# Mutating a minibinder against a YbaK domain protein

The target is a YbaK/aminoacyl-tRNA synthetase-associated domain-containing protein from Oceanospirillaceae.

Target sequence: MSIAHNLATYLNDQAIHYQTITHDESHTASDSARSANIPMHNMIKAILLKNGDNYLIALIPADHRLDIHNVNKTLSSHWSIASESELTKVFQDCIPGSIPAVPAAYHLSAIWSSCIADIDRIYMESGDDHALIGMSNRQFMSLIATQTHGDISHSSMSYPPSSAQFDAEDNGAEY

Starting binder sequence: MDEELEELLNEIIEAGIPDSEIPPDIVAILMEYENGQHRSLQAKYPNEAEAKAFLAEFLRRRAA

All structures and changes in binding described here come from computation, not from experiment.

## Step 1: D19R/Y45R

With D19R/Y45R, the binder is predicted to bind worse than the starting design. Its loop residue D19 originally forms a salt bridge with target R65 and a hydrogen bond with target H154, while its Y45 has no steady contact. The mutant cannot be placed reliably on the target. Repulsion between the new R19 and R65 is a plausible cause, though the two mutations are not separated here.

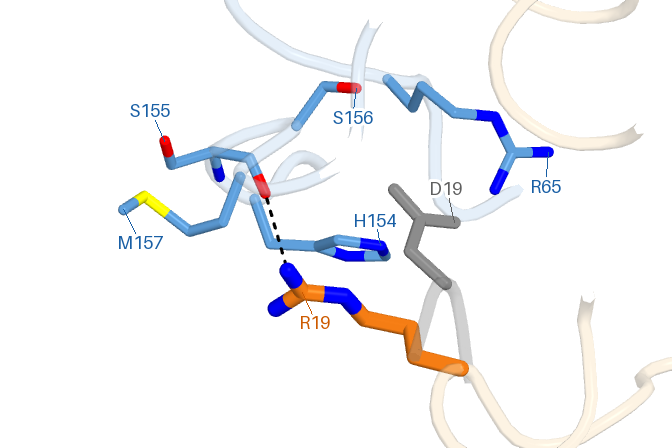
D19R near target R65 and H154, with the old side chain in gray, the new one in orange and target residues in blue. Only one of the repeated predictions is pictured each time, with dashes for its possible hydrogen bonds; a bond that most other predictions lack is treated as absent in the text.

## Step 2: L30D

Computed binding goes down sharply with L30D. In the binder's second helix, L30 packs against target R65, and with aspartate there the model finds no convincing arrangement. An acid beside an arginine may look attractive, but arginine also has a long hydrocarbon stem, which leucine probably covers better than a short, charged side chain can.

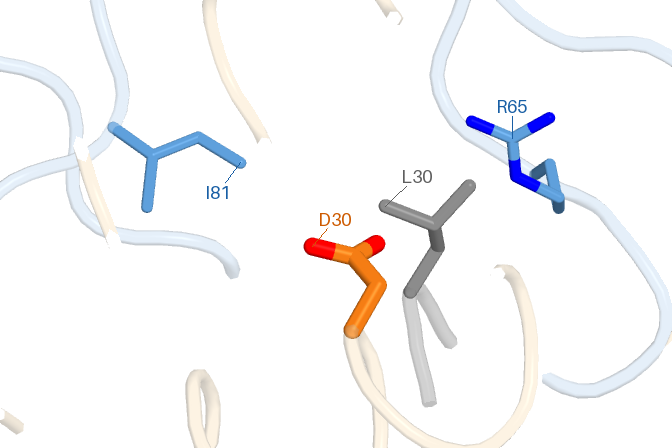
L30D laid onto the earlier design's pose, with target R65 and I81.

## Step 3: E34K

E34K scores far below the starting design. One turn further along the same helix, binder E34 packs on target I47 and I81, forms a salt bridge with R65 and hydrogen-bonds to the backbone of L66. The lysine variant has no dependable pose. Reversing the charge presumably turns attraction to R65 into repulsion and removes a hydrogen-bond acceptor.

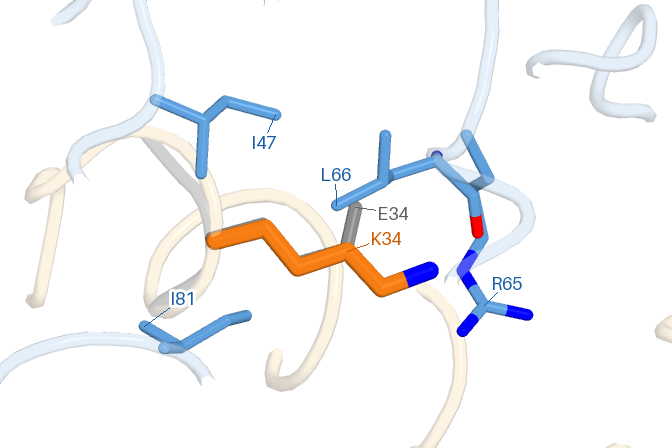
E34K laid onto the earlier design's pose, with target I47, R65, L66 and I81.

## Step 4: I22L/L30Q

Predicted affinity is lower for I22L/L30Q. Binder I22, in a loop, only grazes target R65, whereas L30 rests against it; the mutant's placement is uncertain. Either mutation could be responsible, but glutamine, like aspartate before it, puts a polar group where a nonpolar one seems to suit.

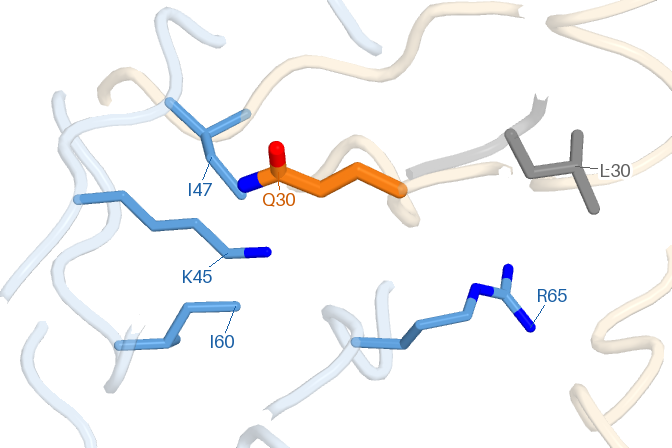
L30Q laid onto the earlier design's pose, with target K45, I47, I60 and R65.

## Step 5: H38Y

H38Y comes out ahead in the prediction and becomes the best design so far. This position in the binder's third helix packs on target E84 both before and after, although the binder shifts on the target. Tyrosine's larger ring may offer a broader surface to the glutamate's stem.

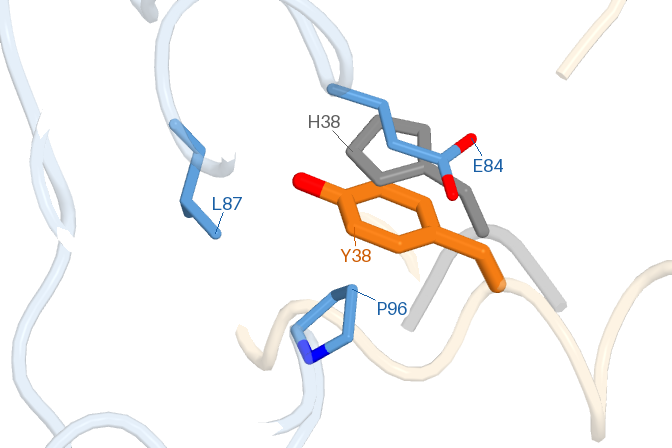
H38Y with target E84, L87 and P96.

## Step 6: E6K

Adding E6K to the H38Y design lowers computed binding. In the binder's first helix, E6 packs on target S83 and hydrogen-bonds to the backbone of E84. Lysine trades these contacts for a salt bridge with E84. The binder moves, picking up packing on target S80 but losing its M1 hydrogen bond to E84 and its N35 packing on K45, while its E3 comes close to the like-charged E84. The new salt bridge apparently does not repay the disruption.

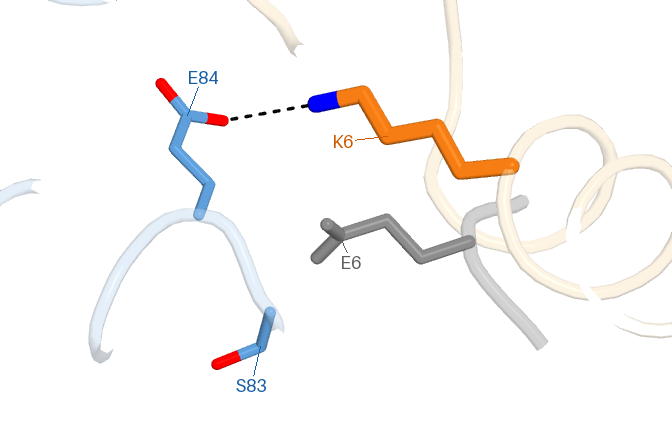
E6K with target S83 and E84.

## Step 7: Y33A

The Y33A mutant is predicted to bind much worse than the best design so far. From the binder's second helix, Y33 packs on target I81, while alanine makes no lasting contact. The binder repositions, bringing its N10 onto I81 but taking its I13 off target I68. This exposed isoleucine at position 81 of the target seems to need a large nonpolar partner.

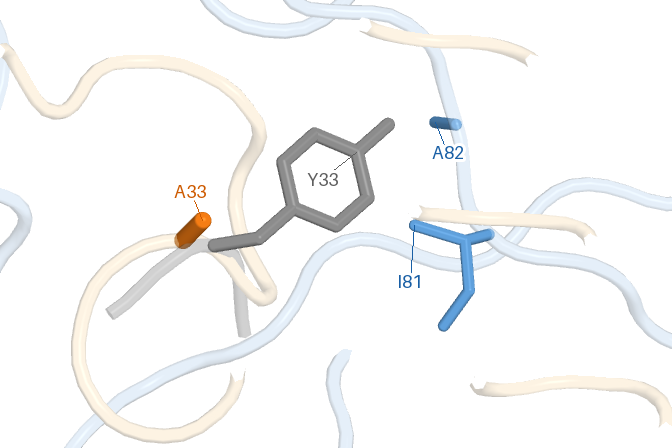
Y33A with target I81 and A82.

## Step 8: E6L

E6L falls far behind in the prediction. Leucine keeps neither of binder E6's contacts with target S83 and E84, and the hydrogen bond from binder M1 to E84 disappears again. Neither lysine nor leucine has a side chain that can accept a hydrogen bond, which suggests that glutamate's link to the target backbone is what matters here.

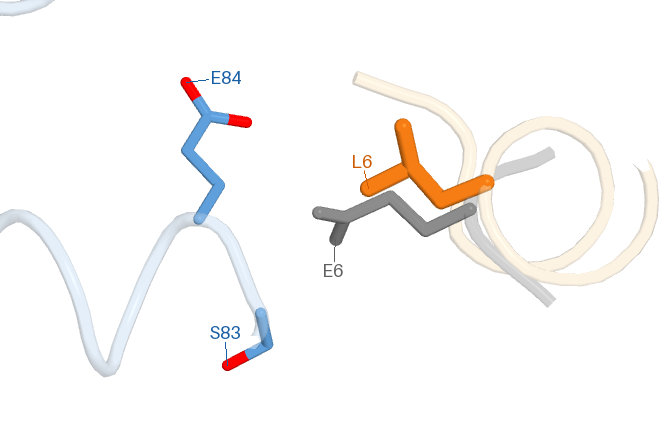
E6L with target S83 and E84.

## Step 9: I13V/Q37R

I13V/Q37R scores below the best design so far. In the binder's first helix, I13 packs on target I68, whereas the shorter valine touches I81 instead. At binder loop position 37, arginine preserves glutamine's packing on target T28 but not its hydrogen bond to the G97 backbone. Binder N35 also stops packing on target K45, though E34 gains a salt bridge there. Either mutation might account for the decline.

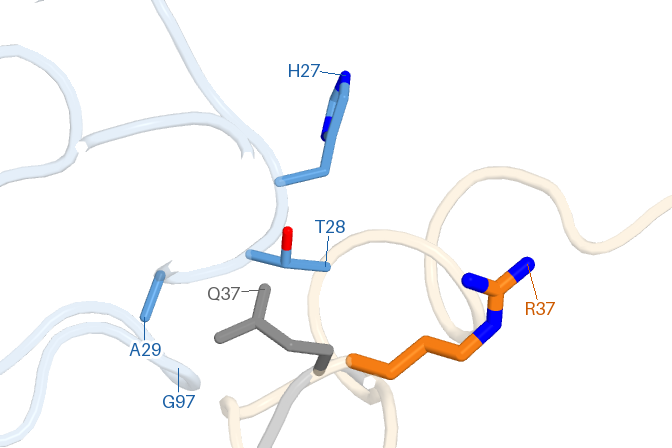
Q37R with target H27, T28, A29 and G97.

## Step 10: I29M

Predicted affinity rises with I29M, making H38Y/I29M the best design so far. Neither side chain at this position in the binder's second helix touches the target consistently, and the one contact that changes is a lost hydrogen bond between binder D19 and target H154. The contacts do not explain the gain, although methionine generally suits a helix better than isoleucine does.

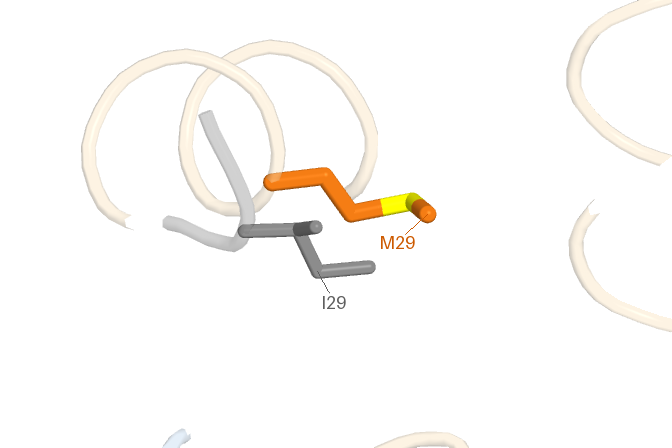
I29M, with no target residue close enough to be drawn.

## Step 11: D19R

On its own, D19R sends computed binding steeply down. In the best design so far, binder D19 packs on target R65 and S156, with a salt bridge to the first and a hydrogen bond to the second. Arginine leaves R65 and lies against S156 and M157 as the pose changes. With no second mutation involved, this supports the idea that a negative charge belongs beside R65.

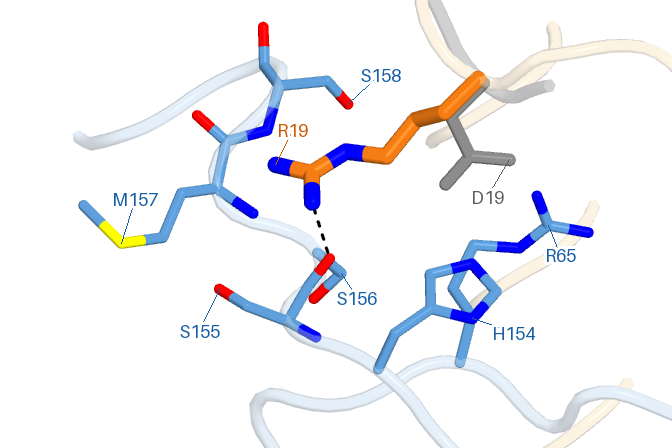
D19R with target R65 and the stretch from H154 to S158.

## Step 12: Y38R

Y38R scores well below the best design so far, by a large margin. Binder Y38 lies against target E84 and P96, but arginine only brushes E84 despite their opposite charges. Of the side chains tried here, tyrosine fares best, so a broad ring probably serves this surface better than a flexible cation.

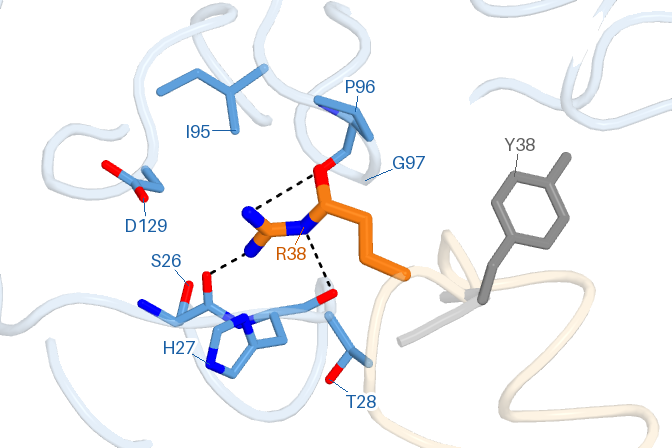
Y38R with nearby target residues, including T28, P96, G97 and D129.

## Step 13: I13M/A28I

The I13M/A28I variant is predicted to bind worse. Like valine earlier, methionine at binder position 13 packs on target I81 rather than I68. Position 28, in the binder's second helix, stays clear of the target with either residue. Isoleucine may have the best shape for reaching I68, but both of its replacements come with a second mutation, so this remains tentative.

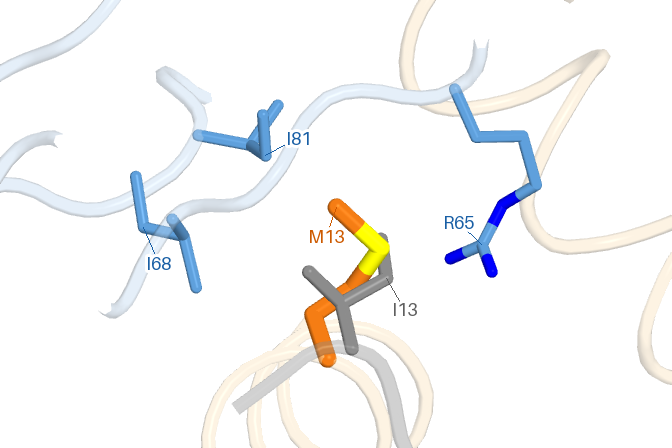
I13M with target R65, I68 and I81.

## Step 14: G16H

G16H leaves predicted affinity about the same and is not carried forward. The binder's loop glycine makes only glancing contact with target H69, and histidine packs against it. The added contact may be too peripheral to help, or may be offset by losing glycine's backbone freedom.

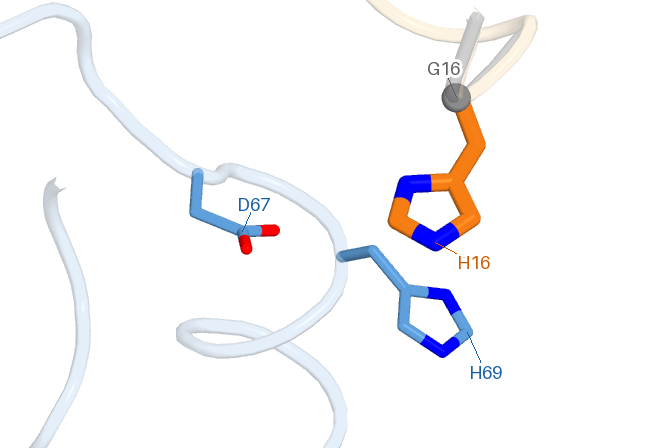
G16H with target D67 and H69.

## Step 15: E14L/Y33W

Computed binding goes up with E14L/Y33W, and both mutations join the best design so far. In the binder's first helix, L14 retains the backbone hydrogen bond that E14 makes to target H69 and adds packing on I68. Binder W33 sits on target I81 as tyrosine did, and binder M31 gains contact with target H64. Fuller nonpolar cover for the two target isoleucines is a reasonable explanation, though neither mutation can be credited alone.

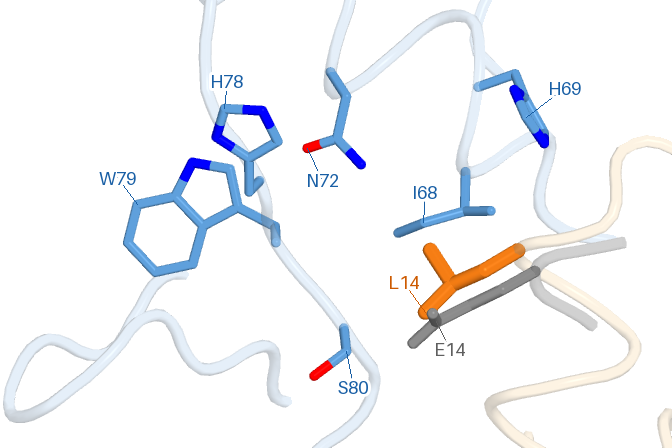
E14L with nearby target residues, including I68, H69, N72 and W79.

## Step 16: K44Y

K44Y is predicted to bind far worse than this new design. Position 44, in the binder's third helix, has no stable target contact as either lysine or tyrosine. Elsewhere contacts are actually gained, including a salt bridge from binder E34 to target K45, so the interface offers no clear reason for the drop.

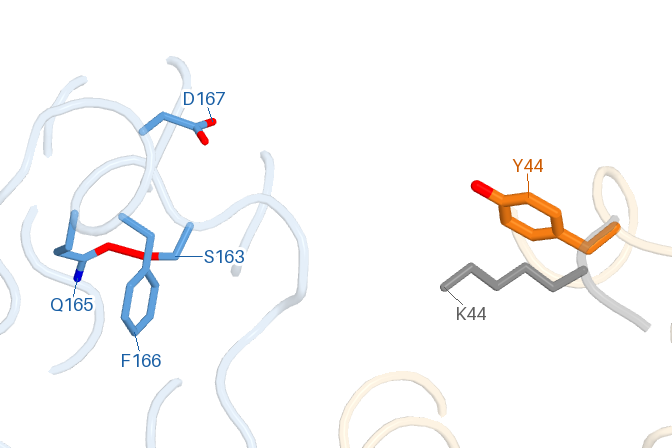
K44Y with target S163, Q165, F166 and D167.

## Step 17: E32L

E32L comes out roughly level in the prediction, and the design keeps E32. Neither residue engages the target from this spot in the binder's second helix. Binder M31 loses its packing on target H64 and binder E34 its hydrogen bond to L66, yet neither loss shows in the outcome.

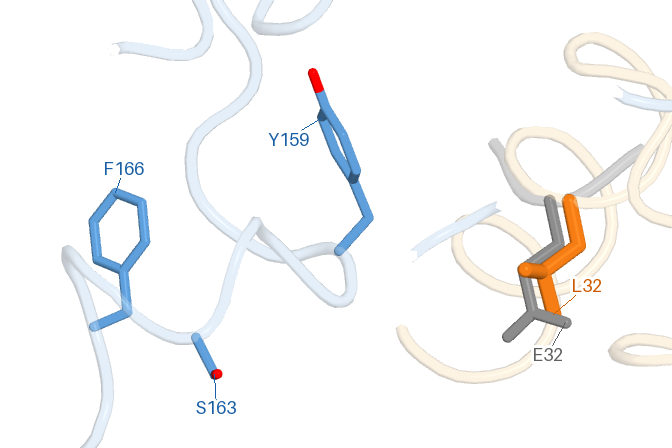
E32L with target Y159, S163 and F166.

## Step 18: M1Y/N10H

Predicted affinity is much lower with M1Y/N10H. Both binder positions keep their contacts: the N-terminal residue hydrogen-bonds through its backbone to target E84, and position 10, in the first helix, packs on target I81 and hydrogen-bonds to its backbone. However, binder L14 comes off target I68 and M31 off H64, while Q37 and Y38 gain packing on target G97 and L87. One or both rings may disturb the fit nearby.

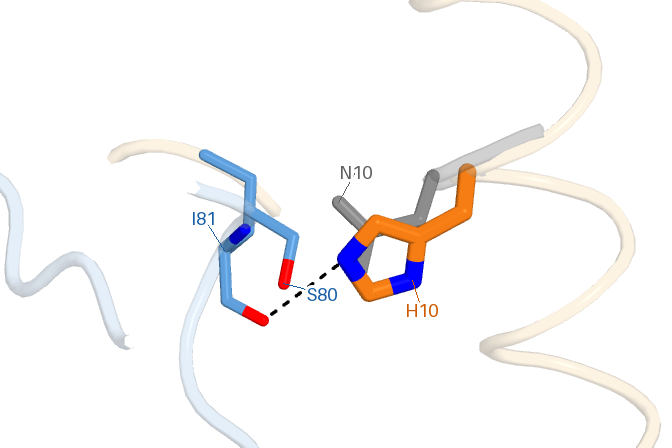
N10H with target S80 and I81.

## Step 19: E34I/Q37Y

E34I/Q37Y ends up far behind the best design so far in the prediction. Binder E34 links to target R65, L66 and I81, while binder Q37 by now only skims target S30. No trustworthy pose emerges for the mutant. Isoleucine can make neither the salt bridge nor the side-chain hydrogen bond, which agrees with the E34K result, although Q37Y may contribute too.

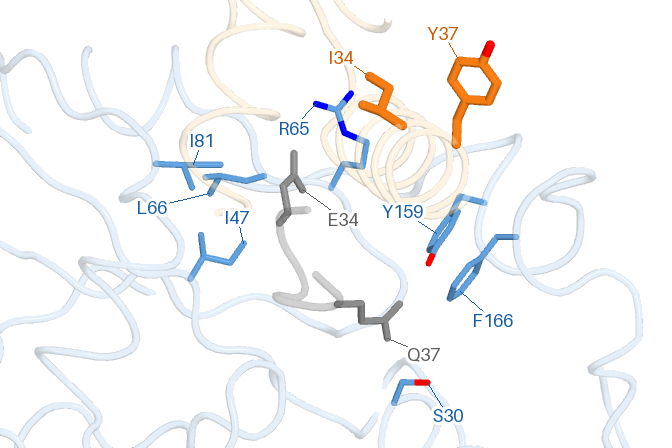
E34I and Q37Y laid onto the earlier design's pose, with target residues including S30, R65, L66 and I81.

## The final design: E14L/I29M/Y33W/H38Y

The best design overall is the one from step 15. It is predicted to bind far better than the starting design, and its interface is modelled with confidence.

Final binder sequence: MDEELEELLNEIILAGIPDSEIPPDIVAMLMEWENGQYRSLQAKYPNEAEAKAFLAEFLRRRAA

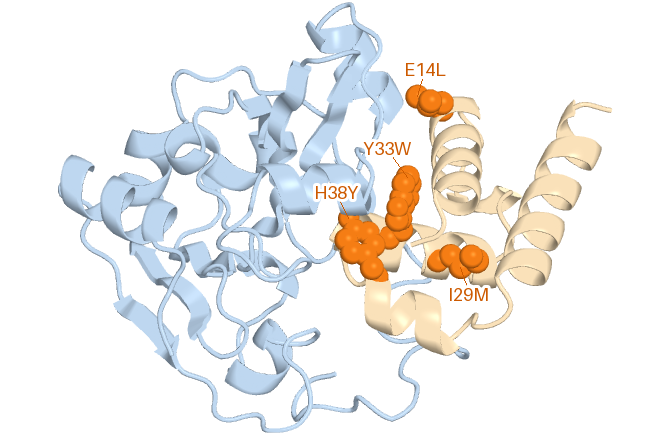
The final complex, with the target in pale blue, the binder in pale orange and side chains that differ from the start as orange spheres.

## What this target wants from a binder

Around target R65, the predictions favor acids at binder positions 19 and 34, supported by nonpolar packing from L30 and M31. E34 also reaches the target's L66 backbone. Positive charges at 19 or 34 and polar replacements for L30 are best avoided.

Target I68 and I81 appear to want hydrophobic cover, supplied by binder I13, L14 and a large aromatic residue at 33, with N10 hydrogen-bonding to the I81 backbone. Near target E84, the predictions favor glutamate at binder position 6 to meet the backbone and tyrosine at 38 for packing. Placing lysine or arginine at these respective positions lowers computed binding, despite the apparent charge match.

Away from the interface, the predictions prefer M29 and K44 in the binder for reasons the contacts do not reveal. They give no reward for histidine at 16 or leucine at 32, and they most consistently favor keeping the established polar anchors while filling out the packing beside them.